The starting design was a 67-residue minibinder that laid two helices across a largely hydrophobic patch of a bacterial enzyme, decaprenylphosphoryl-2-keto-beta-D-erythro-pentose reductase. Every structure and outcome here came from prediction, not from experiment.

The target sequence was: MRVLVIGATSSVAGGVIRQWADRGATLFLVGRDESRLQAISEQYNDNVSGTYSYDFSDVDQASPMVDEARAALGQIDCVLLAQGYLPEQIETEDSYELASHTIDSNFTWVIAQIIPLVQLLVEQNHGSIGVITSVAGDRGRPRNYTYGAAKGGLSLYLQGLRSRLWSTPVDVITFKLGPVDTPMTASHEKNFSFSTVEQVAGCIVKAFDKPRGREVYVPGYWCWVLAVVRIMPEWLFQRLKFLSAR

The starting binder was: SEEEAALEMGMQEHREMLAEFMEIYEDDREKGTEQAEEDMREILMVAGIMLFEMRIMQRMLIALQNQ

The predicted pose of the binder on its target:
């Protein structure tokens, strides 16, 4: 199995990489931080066929990156897009620069990568593309609506793409993640809704084992919760403190 | 299993939300306005959907436990 991982330095990607490496997968790793990619490549030396580092704001590098991944892997079976950026919401409220960076890093720069990847997978007439989004995109909340807007837009874009590719063997999988316990959230209050990296990575790998075009809530119980939250009348939403409070 | 734990978590989240709905329902009942009566009907509609989802989750949990 030959796999491309973009955002390879994220905690969730690390769990997925470990599970795929344990299965003997051939990996090509993409991220922004060359030294961190090099460390992962050394850790999985027998599995990693190459790396590519670039600033994702340089959208013109997406096509060369895909070309290099194809050259190293040959045929690509699975692609995971695991990059993301979660700012403190309050900081984006007073800075268009931080708000636009949040939108771009979680949505528009991801599209720059999806376009050449879809072209490649369609040319191969084979493969699965899985993209990490968020439950935050299903309905806006005061705690994260800038991030939620970006991830919601990405989820919507993927719905249209999935429909476009429905008659092909190329599968478009959307991973809507709930809260994950990572080093970046270690200082925050945790509740039972936080998932471990290992739980999330396991769900993602399992979805790729039987790929079909769909949206996958991770963990799965979020589908039941968000079904209610999406249809909830505005007045009721605003009275539920765990949804409408900061 | 992970699947069983996820179903149990989903049912627990629903139970907690329903408890909050009951608090809101009682508060609106005390107001006694026409708007509060309409709001109470909407609470009951959403609660009904949640209870239906909980029944589905329970059936799925039983099916997993019988494998």
């Amino acid at each position: 199995m030959r796999v491309l991982v973009i955002g390879a330095t994220s905690s969730v990607a690390g769990g997925v990489i470990r599970q795929w490496a344990d299965r003997g997968a051939t990996l090509f790793l993409v991220g922004r931080d060359e030294s961190r990619l090099q460390a992962i490549s050394e850790q999985y030396n027998d599995n990693v066929s190459g790396t590519y580092s670039y600033d994702f704001s340089d959208v013109d590098q997406a096509s060369p990156m895909v070309d290099e991944a194809r050259a190293a892997l040959g045929q690509i079976d699975c692609v995971l897009l695991a990059q993301g950026y979660l700012p403190e919401q309050i900081e984006t409220e007073d800075s268009y620069e931080l708000a636009s960076h949040t939108i771009d890093s979680n949505f528009t720069w991801v599209i720059a990568q999806i376009i050449p990847l879809v072209q490649l997978l369609v040319e191969q007439n084979h493969g699965s593309i899985g993209v990490i989004t968020s439950v935050a995109g299903d309905r806006g909340r005061p705690r994260n609506y800038t991030y939620g807007a970006a991830k919601g837009g990405l989820s919507l874009y993927l719905q249209g793409l999935r429909s476009r590719l429905w008659s092909t063997p190329v599968d478009v999988i959307t991973f809507k993640l709930g809260p994950v316990d990572t080093p970046m959230t270690a200082s925050h209050e945790k509740n039972f809704s936080f998932s471990t990296v290992e739980q999330v990575a396991g769900c993602i790998v399992k979805a790729f084992d039987k790929p079909r075009g769909r949206e996958v809530y991770v963990p799965g119980y979020w589908c039941w919760v968000l079904a209610v939250v999406r249809i909830m009348p505005e007045w009721l939403f605003q009275r539920l403190k765990f949804l409408s409070a900061r | 299993s992970e699947e069983e734990a996820a179903l149990e978590m989903g049912m627990q989240e629903h139970r907690e939300m329903l408890a909050e709905f009951m608090e809101i329902y009682e508060d609106d009942r005390e107001k006694g306005t026409e708007q509060a009566e309409e709001d109470m009907r909407e609470i009951l509609m959403v609660a009904g959907i949640m209870l239906f989802e909980m029944r589905i989750m329970q059936r799925m949990l039983i099916a997993l436990q019988n494998q």

The binder's first helix ran from the target's Phe192 and Tyr221 toward Arg239 and Leu240, while its second covered Trp224, Val228, Ile231 and Trp235. Each mutation was made in the binder and judged against the template, meaning the best design so far. Only improvements were carried forward.

The first mutant changed aspartate 39, which rested against the target's Trp235, to arginine. With this mutation, binding was predicted to be better, and Arg39 entered the template. It still lay on Trp235, despite the nearby like charge of the target's Arg239, while the binder's Asp28 lost its salt bridge to Arg239. Perhaps a long, positive side chain suited the electron-rich tryptophan ring.

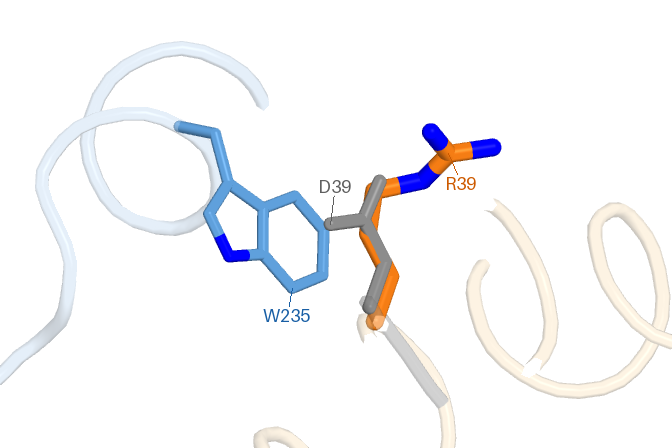
Aspartate 39 to arginine beside Trp235, with the old side chain gray, the new one orange and the target blue. Here and below, any dashes link polar atoms that lie close in one sampled model; the text counts only contacts that most of the models share.

Glutamate 20, which lay against the target's Leu240, was changed to methionine. This made no real difference to predicted binding. Methionine reached the target's Phe242 as well, but the added contact apparently counted for little.

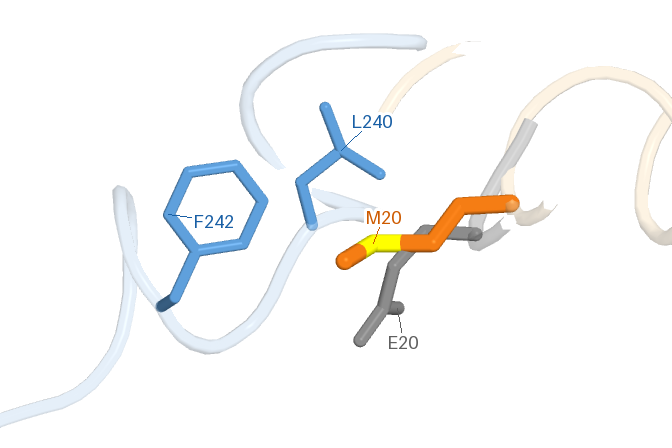
Glutamate 20 to methionine, with the target's Leu240 and Phe242.

Next came glycine 10 to glutamine, at a spot that just grazed the target's Tyr221. Computed affinity sank far below the template's. No reliable bound arrangement emerged, possibly because the helix sat too close to the target to admit a long side chain.

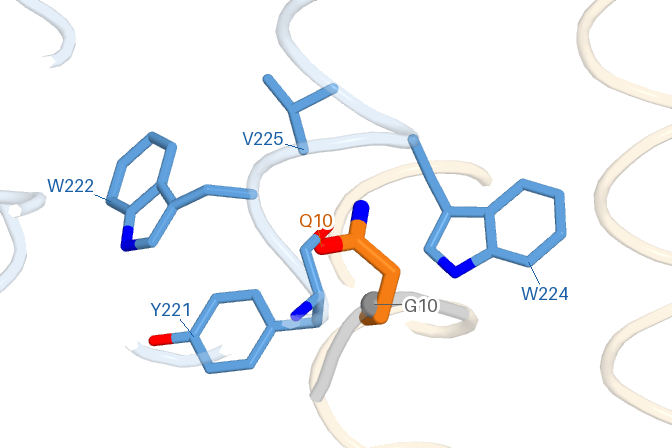
Glycine 10 to glutamine, with the target's Tyr221, Trp222, Trp224 and Val225.

Glutamate 16, in light contact with the target's Phe192, was changed to serine. The modelled interface bound no differently. Serine made no lasting contact, suggesting that this position contributed little, and salt bridges gained elsewhere brought no net benefit.

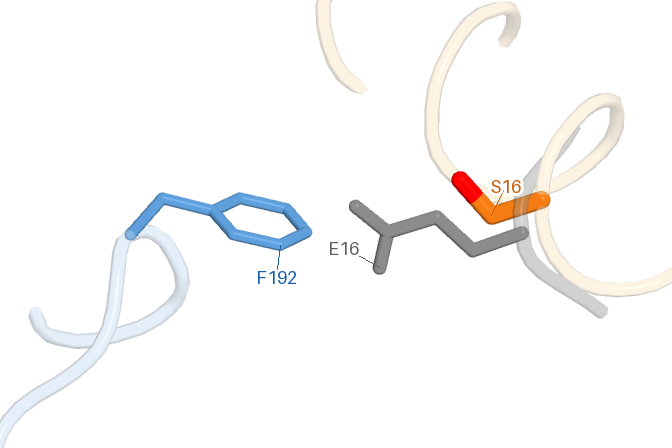
Glutamate 16 to serine, with the target's Phe192.

Methionine 9 to valine altered a residue nestled against the target's Phe192 and Tyr221. The mutant was predicted to be about as effective a binder as the template. Valine kept only Tyr221, so the reach to Phe192 seemed dispensable.

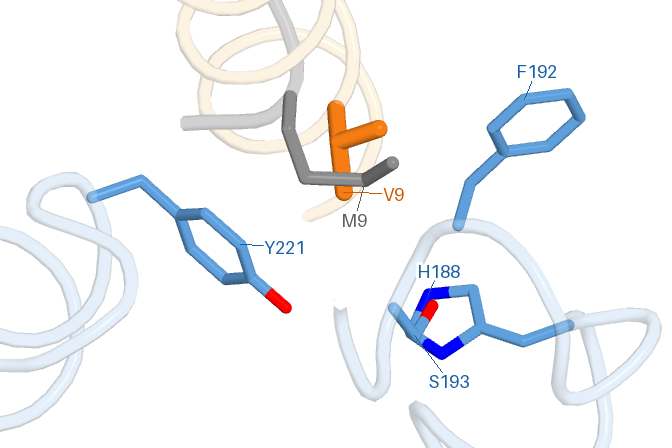
Methionine 9 to valine, with the target's His188, Phe192, Ser193 and Tyr221.

Glutamate 13, which in the template only brushed the target's Phe192 and Val225, was shortened to aspartate. With that change, binding was expected to be comparable. Aspartate skimmed Phe192 and Tyr221, and presumably one loosely engaged acid served as well as another.

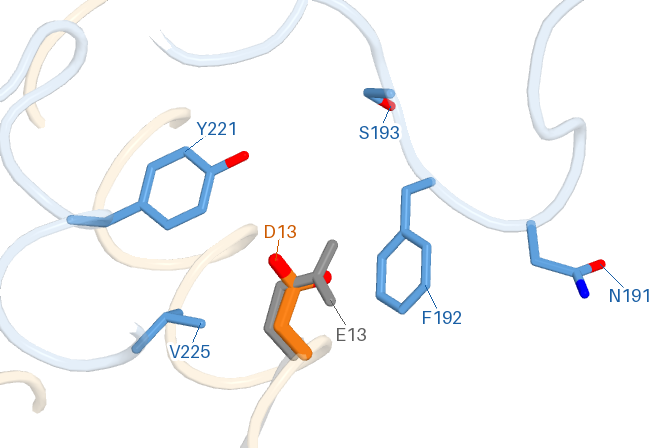
Glutamate 13 to aspartate, with target residues including Phe192, Tyr221 and Val225.

Arginine 39, lying on the target's Trp235 near Arg239, was then changed to leucine. This made the design bind far worse in the prediction. There was no trustworthy pose to inspect, but the result suggested that hydrophobicity alone could not replace arginine's length and charge.

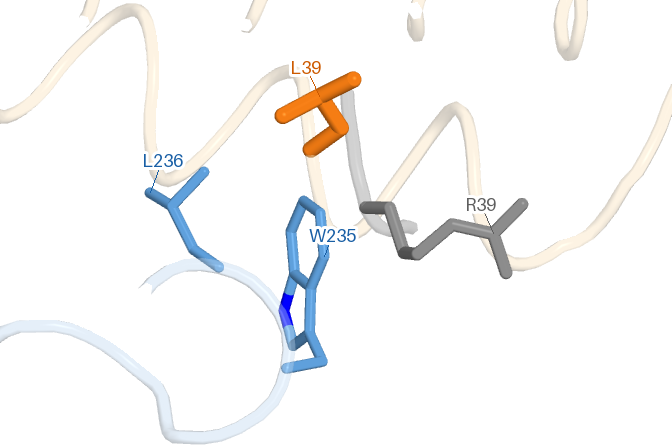
Arginine 39 to leucine, overlaid on the template's pose, with the target's Trp235 and Leu236.

Glutamate 42 to tyrosine replaced a residue that touched the target's Pro233 and Trp235 and hydrogen-bonded to the latter. Predicted affinity fell below the template's. Tyrosine contacted both residues plus Leu236, but its hydrogen bond went to the backbone of the target's Ile231. The bond to Trp235 was probably worth more than these gains.

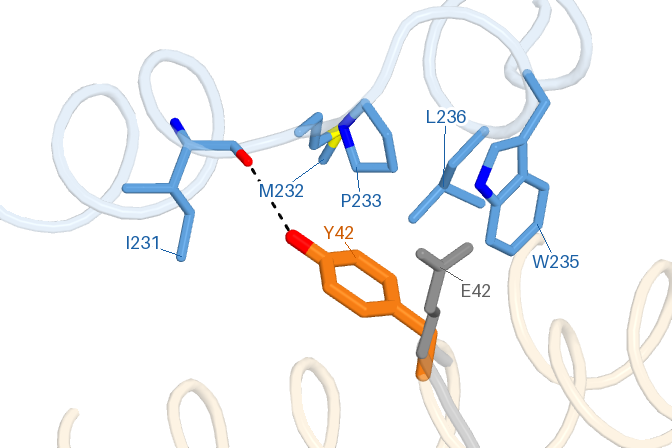
Glutamate 42 to tyrosine, with target residues including Ile231, Pro233, Trp235 and Leu236.

Isoleucine 56, which leaned on the target's Trp224, was changed to leucine. The computed interface held about as well as before. Leucine met the same ring, which seemed indifferent to how its hydrophobic neighbor branched.

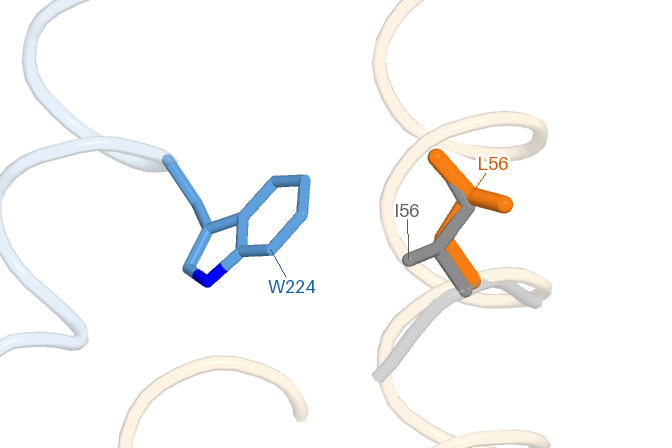
Isoleucine 56 to leucine, with the target's Trp224.

Arginine 39 to lysine returned to the residue beside the target's Trp235 and Arg239. As a binder, this mutant was predicted to match the template, which kept its arginine. Lysine also lay on Trp235, and the binder's Asp28 regained its salt bridge. Taken with aspartate and leucine, this pointed to a preference for a long, positive side chain.

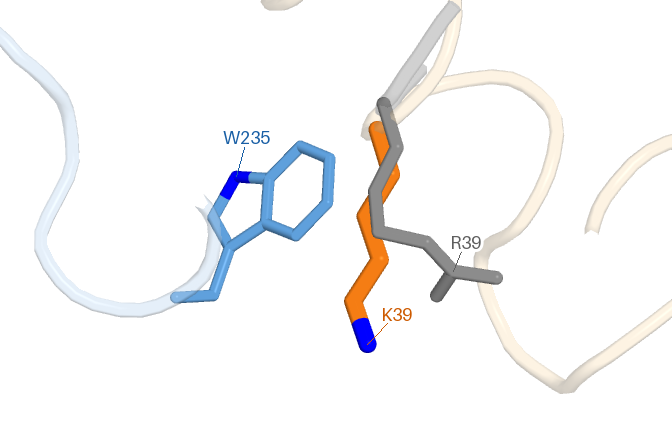
Arginine 39 to lysine, with the target's Trp235.

Isoleucine 24, tucked against the target's Trp235 and Arg239, was changed to lysine. With this mutation, binding was expected to be far poorer. The complex had no dependable pose, plausibly because lysine brought a charge into a hydrophobic contact next to an already positive arginine.

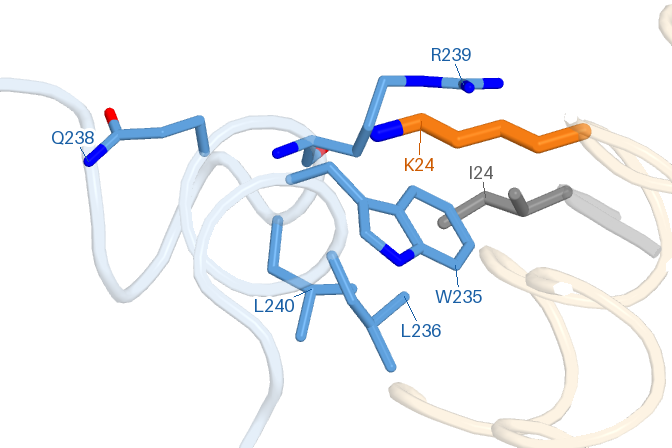
Isoleucine 24 to lysine, overlaid on the template's pose, with target residues including Trp235, Leu236, Arg239 and Leu240.

Alanine 6, which scarcely reached the target's Tyr221, was changed to aspartate. This made predicted binding far better, and Asp6 joined Arg39 in the template. Aspartate settled against the target's Gly220 and Tyr221 and hydrogen-bonded to their backbone, while the binder's Met9 and Glu13 gained contacts nearby. Backbone amides at the start of a helix often lack partners, so the carboxylate may have capped the target's helix.

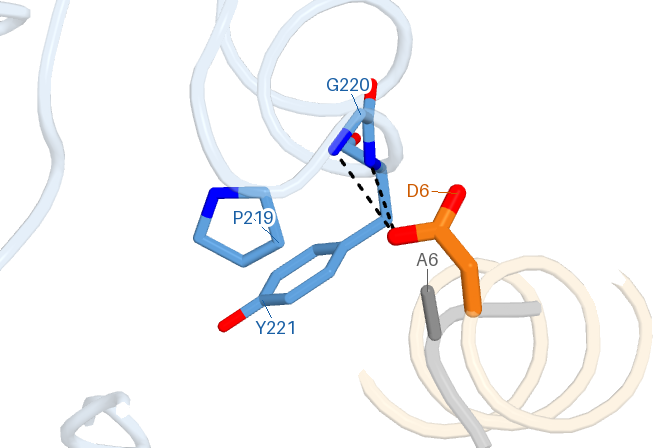
Alanine 6 to aspartate, with the target's Pro219, Gly220 and Tyr221.

Glycine 10, still at the edge of the target's Tyr221, was changed to phenylalanine. Modelled affinity dropped far below that of the new template, and no convincing pose was found. With polar glutamine and aromatic phenylalanine faring alike, lack of room was the likeliest explanation.

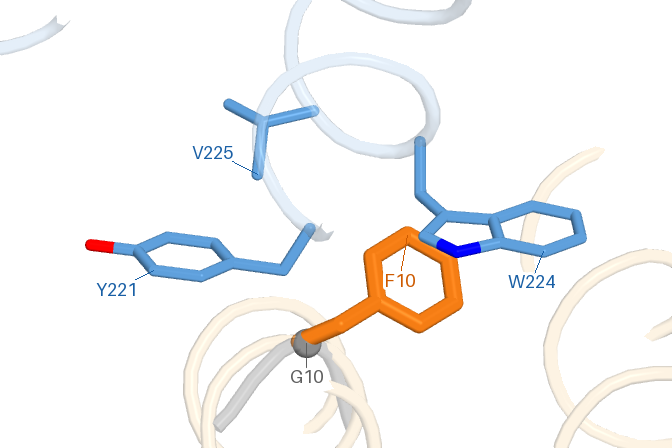
Glycine 10 to phenylalanine, overlaid on the template's pose, with the target's Tyr221, Trp224 and Val225.

Aspartate 28 to glutamate lengthened a residue in glancing contact with the target's Arg239. The interface was predicted to bind better, and Glu28 was carried forward. It formed a salt bridge with Arg239, as did the binder's Asp27, while the binder's Ile24 gained contact with the target's Leu236 and Leu240. The extra methylene probably let the acid reach its partner more comfortably.

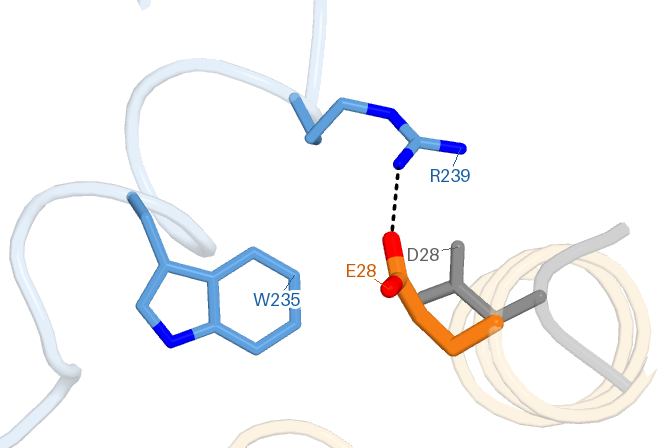
Aspartate 28 to glutamate, with the target's Trp235 and Arg239.

Glutamate 42 to tyrosine was tried on this template too, where the glutamate touched the target's Pro233 and hydrogen-bonded to Trp235. The mutant was predicted to be a far weaker binder. Tyrosine lay against both residues with no hydrogen bond at all, and the binder's Ile24, Ile43 and Ile49 each lost a contact, which may explain the heavier penalty this time.

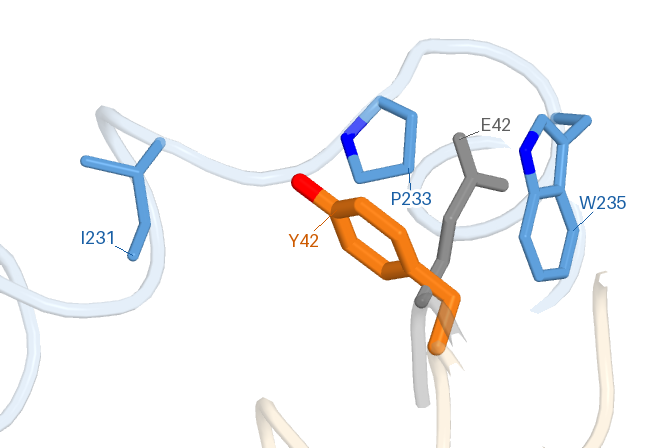
Glutamate 42 to tyrosine, with the target's Ile231, Pro233 and Trp235.

Aspartate 27, salt-bridged to the target's Arg239, was changed to glutamate. With this change, binding was expected to stay level. The bridge persisted, so either acid apparently had enough reach from here.

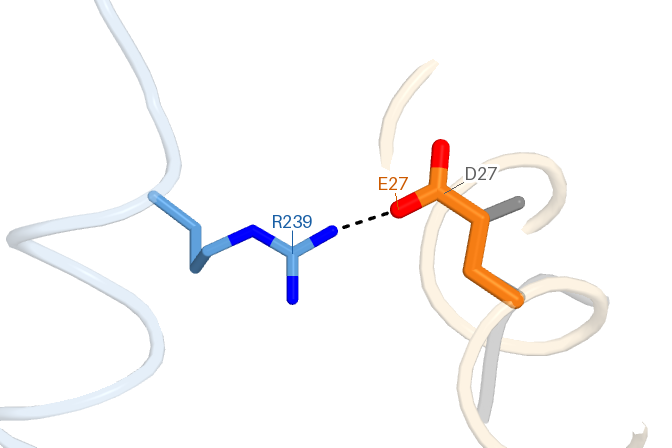
Aspartate 27 to glutamate, with the target's Arg239.

The best design overall thus combined alanine 6 to aspartate, aspartate 28 to glutamate and aspartate 39 to arginine. Its interface was modelled with confidence, and it was predicted to bind far better than the start.

Its sequence was: SEEEADLEMGMQEHREMLAEFMEIYEDEREKGTEQAEERMREILMVAGIMLFEMRIMQRMLIALQNQ

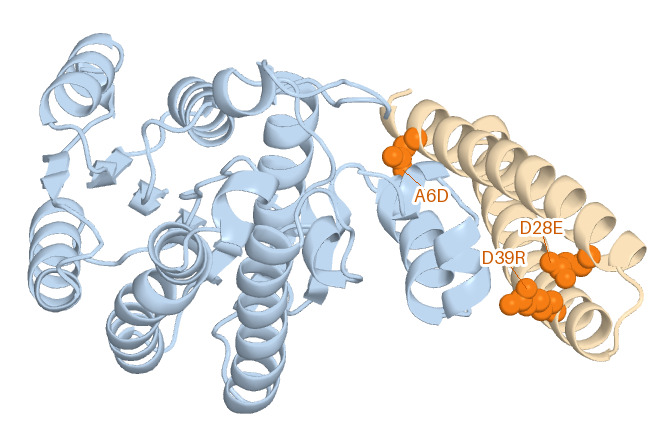
The whole final complex, with the target pale blue, the binder pale orange and the side chains that differ from the start as orange spheres.

What the predictions favored for this target was a hydrophobic center with polar anchors at both ends. At one end, the binder's Asp6 engaged the backbone of the target's Gly220 and Tyr221. At the other, the target's Arg239 was best met by glutamate at binder position 28 and either acid at 27, and its Trp235 by arginine or lysine at 39, a hydrogen-bonding glutamate at 42 and hydrophobic isoleucine at 24. In between, the binder's Phe21, Ile43, Ile49 and Met50 covered nonpolar surface, though they were never varied.

Binder positions 9, 13, 16, 20 and 56 tolerated the substitutions tried. The predictions argued against bulk in place of Gly10, lysine at 24, leucine at 39, and trading the hydrogen bond of Glu42 for the broader contact of a tyrosine.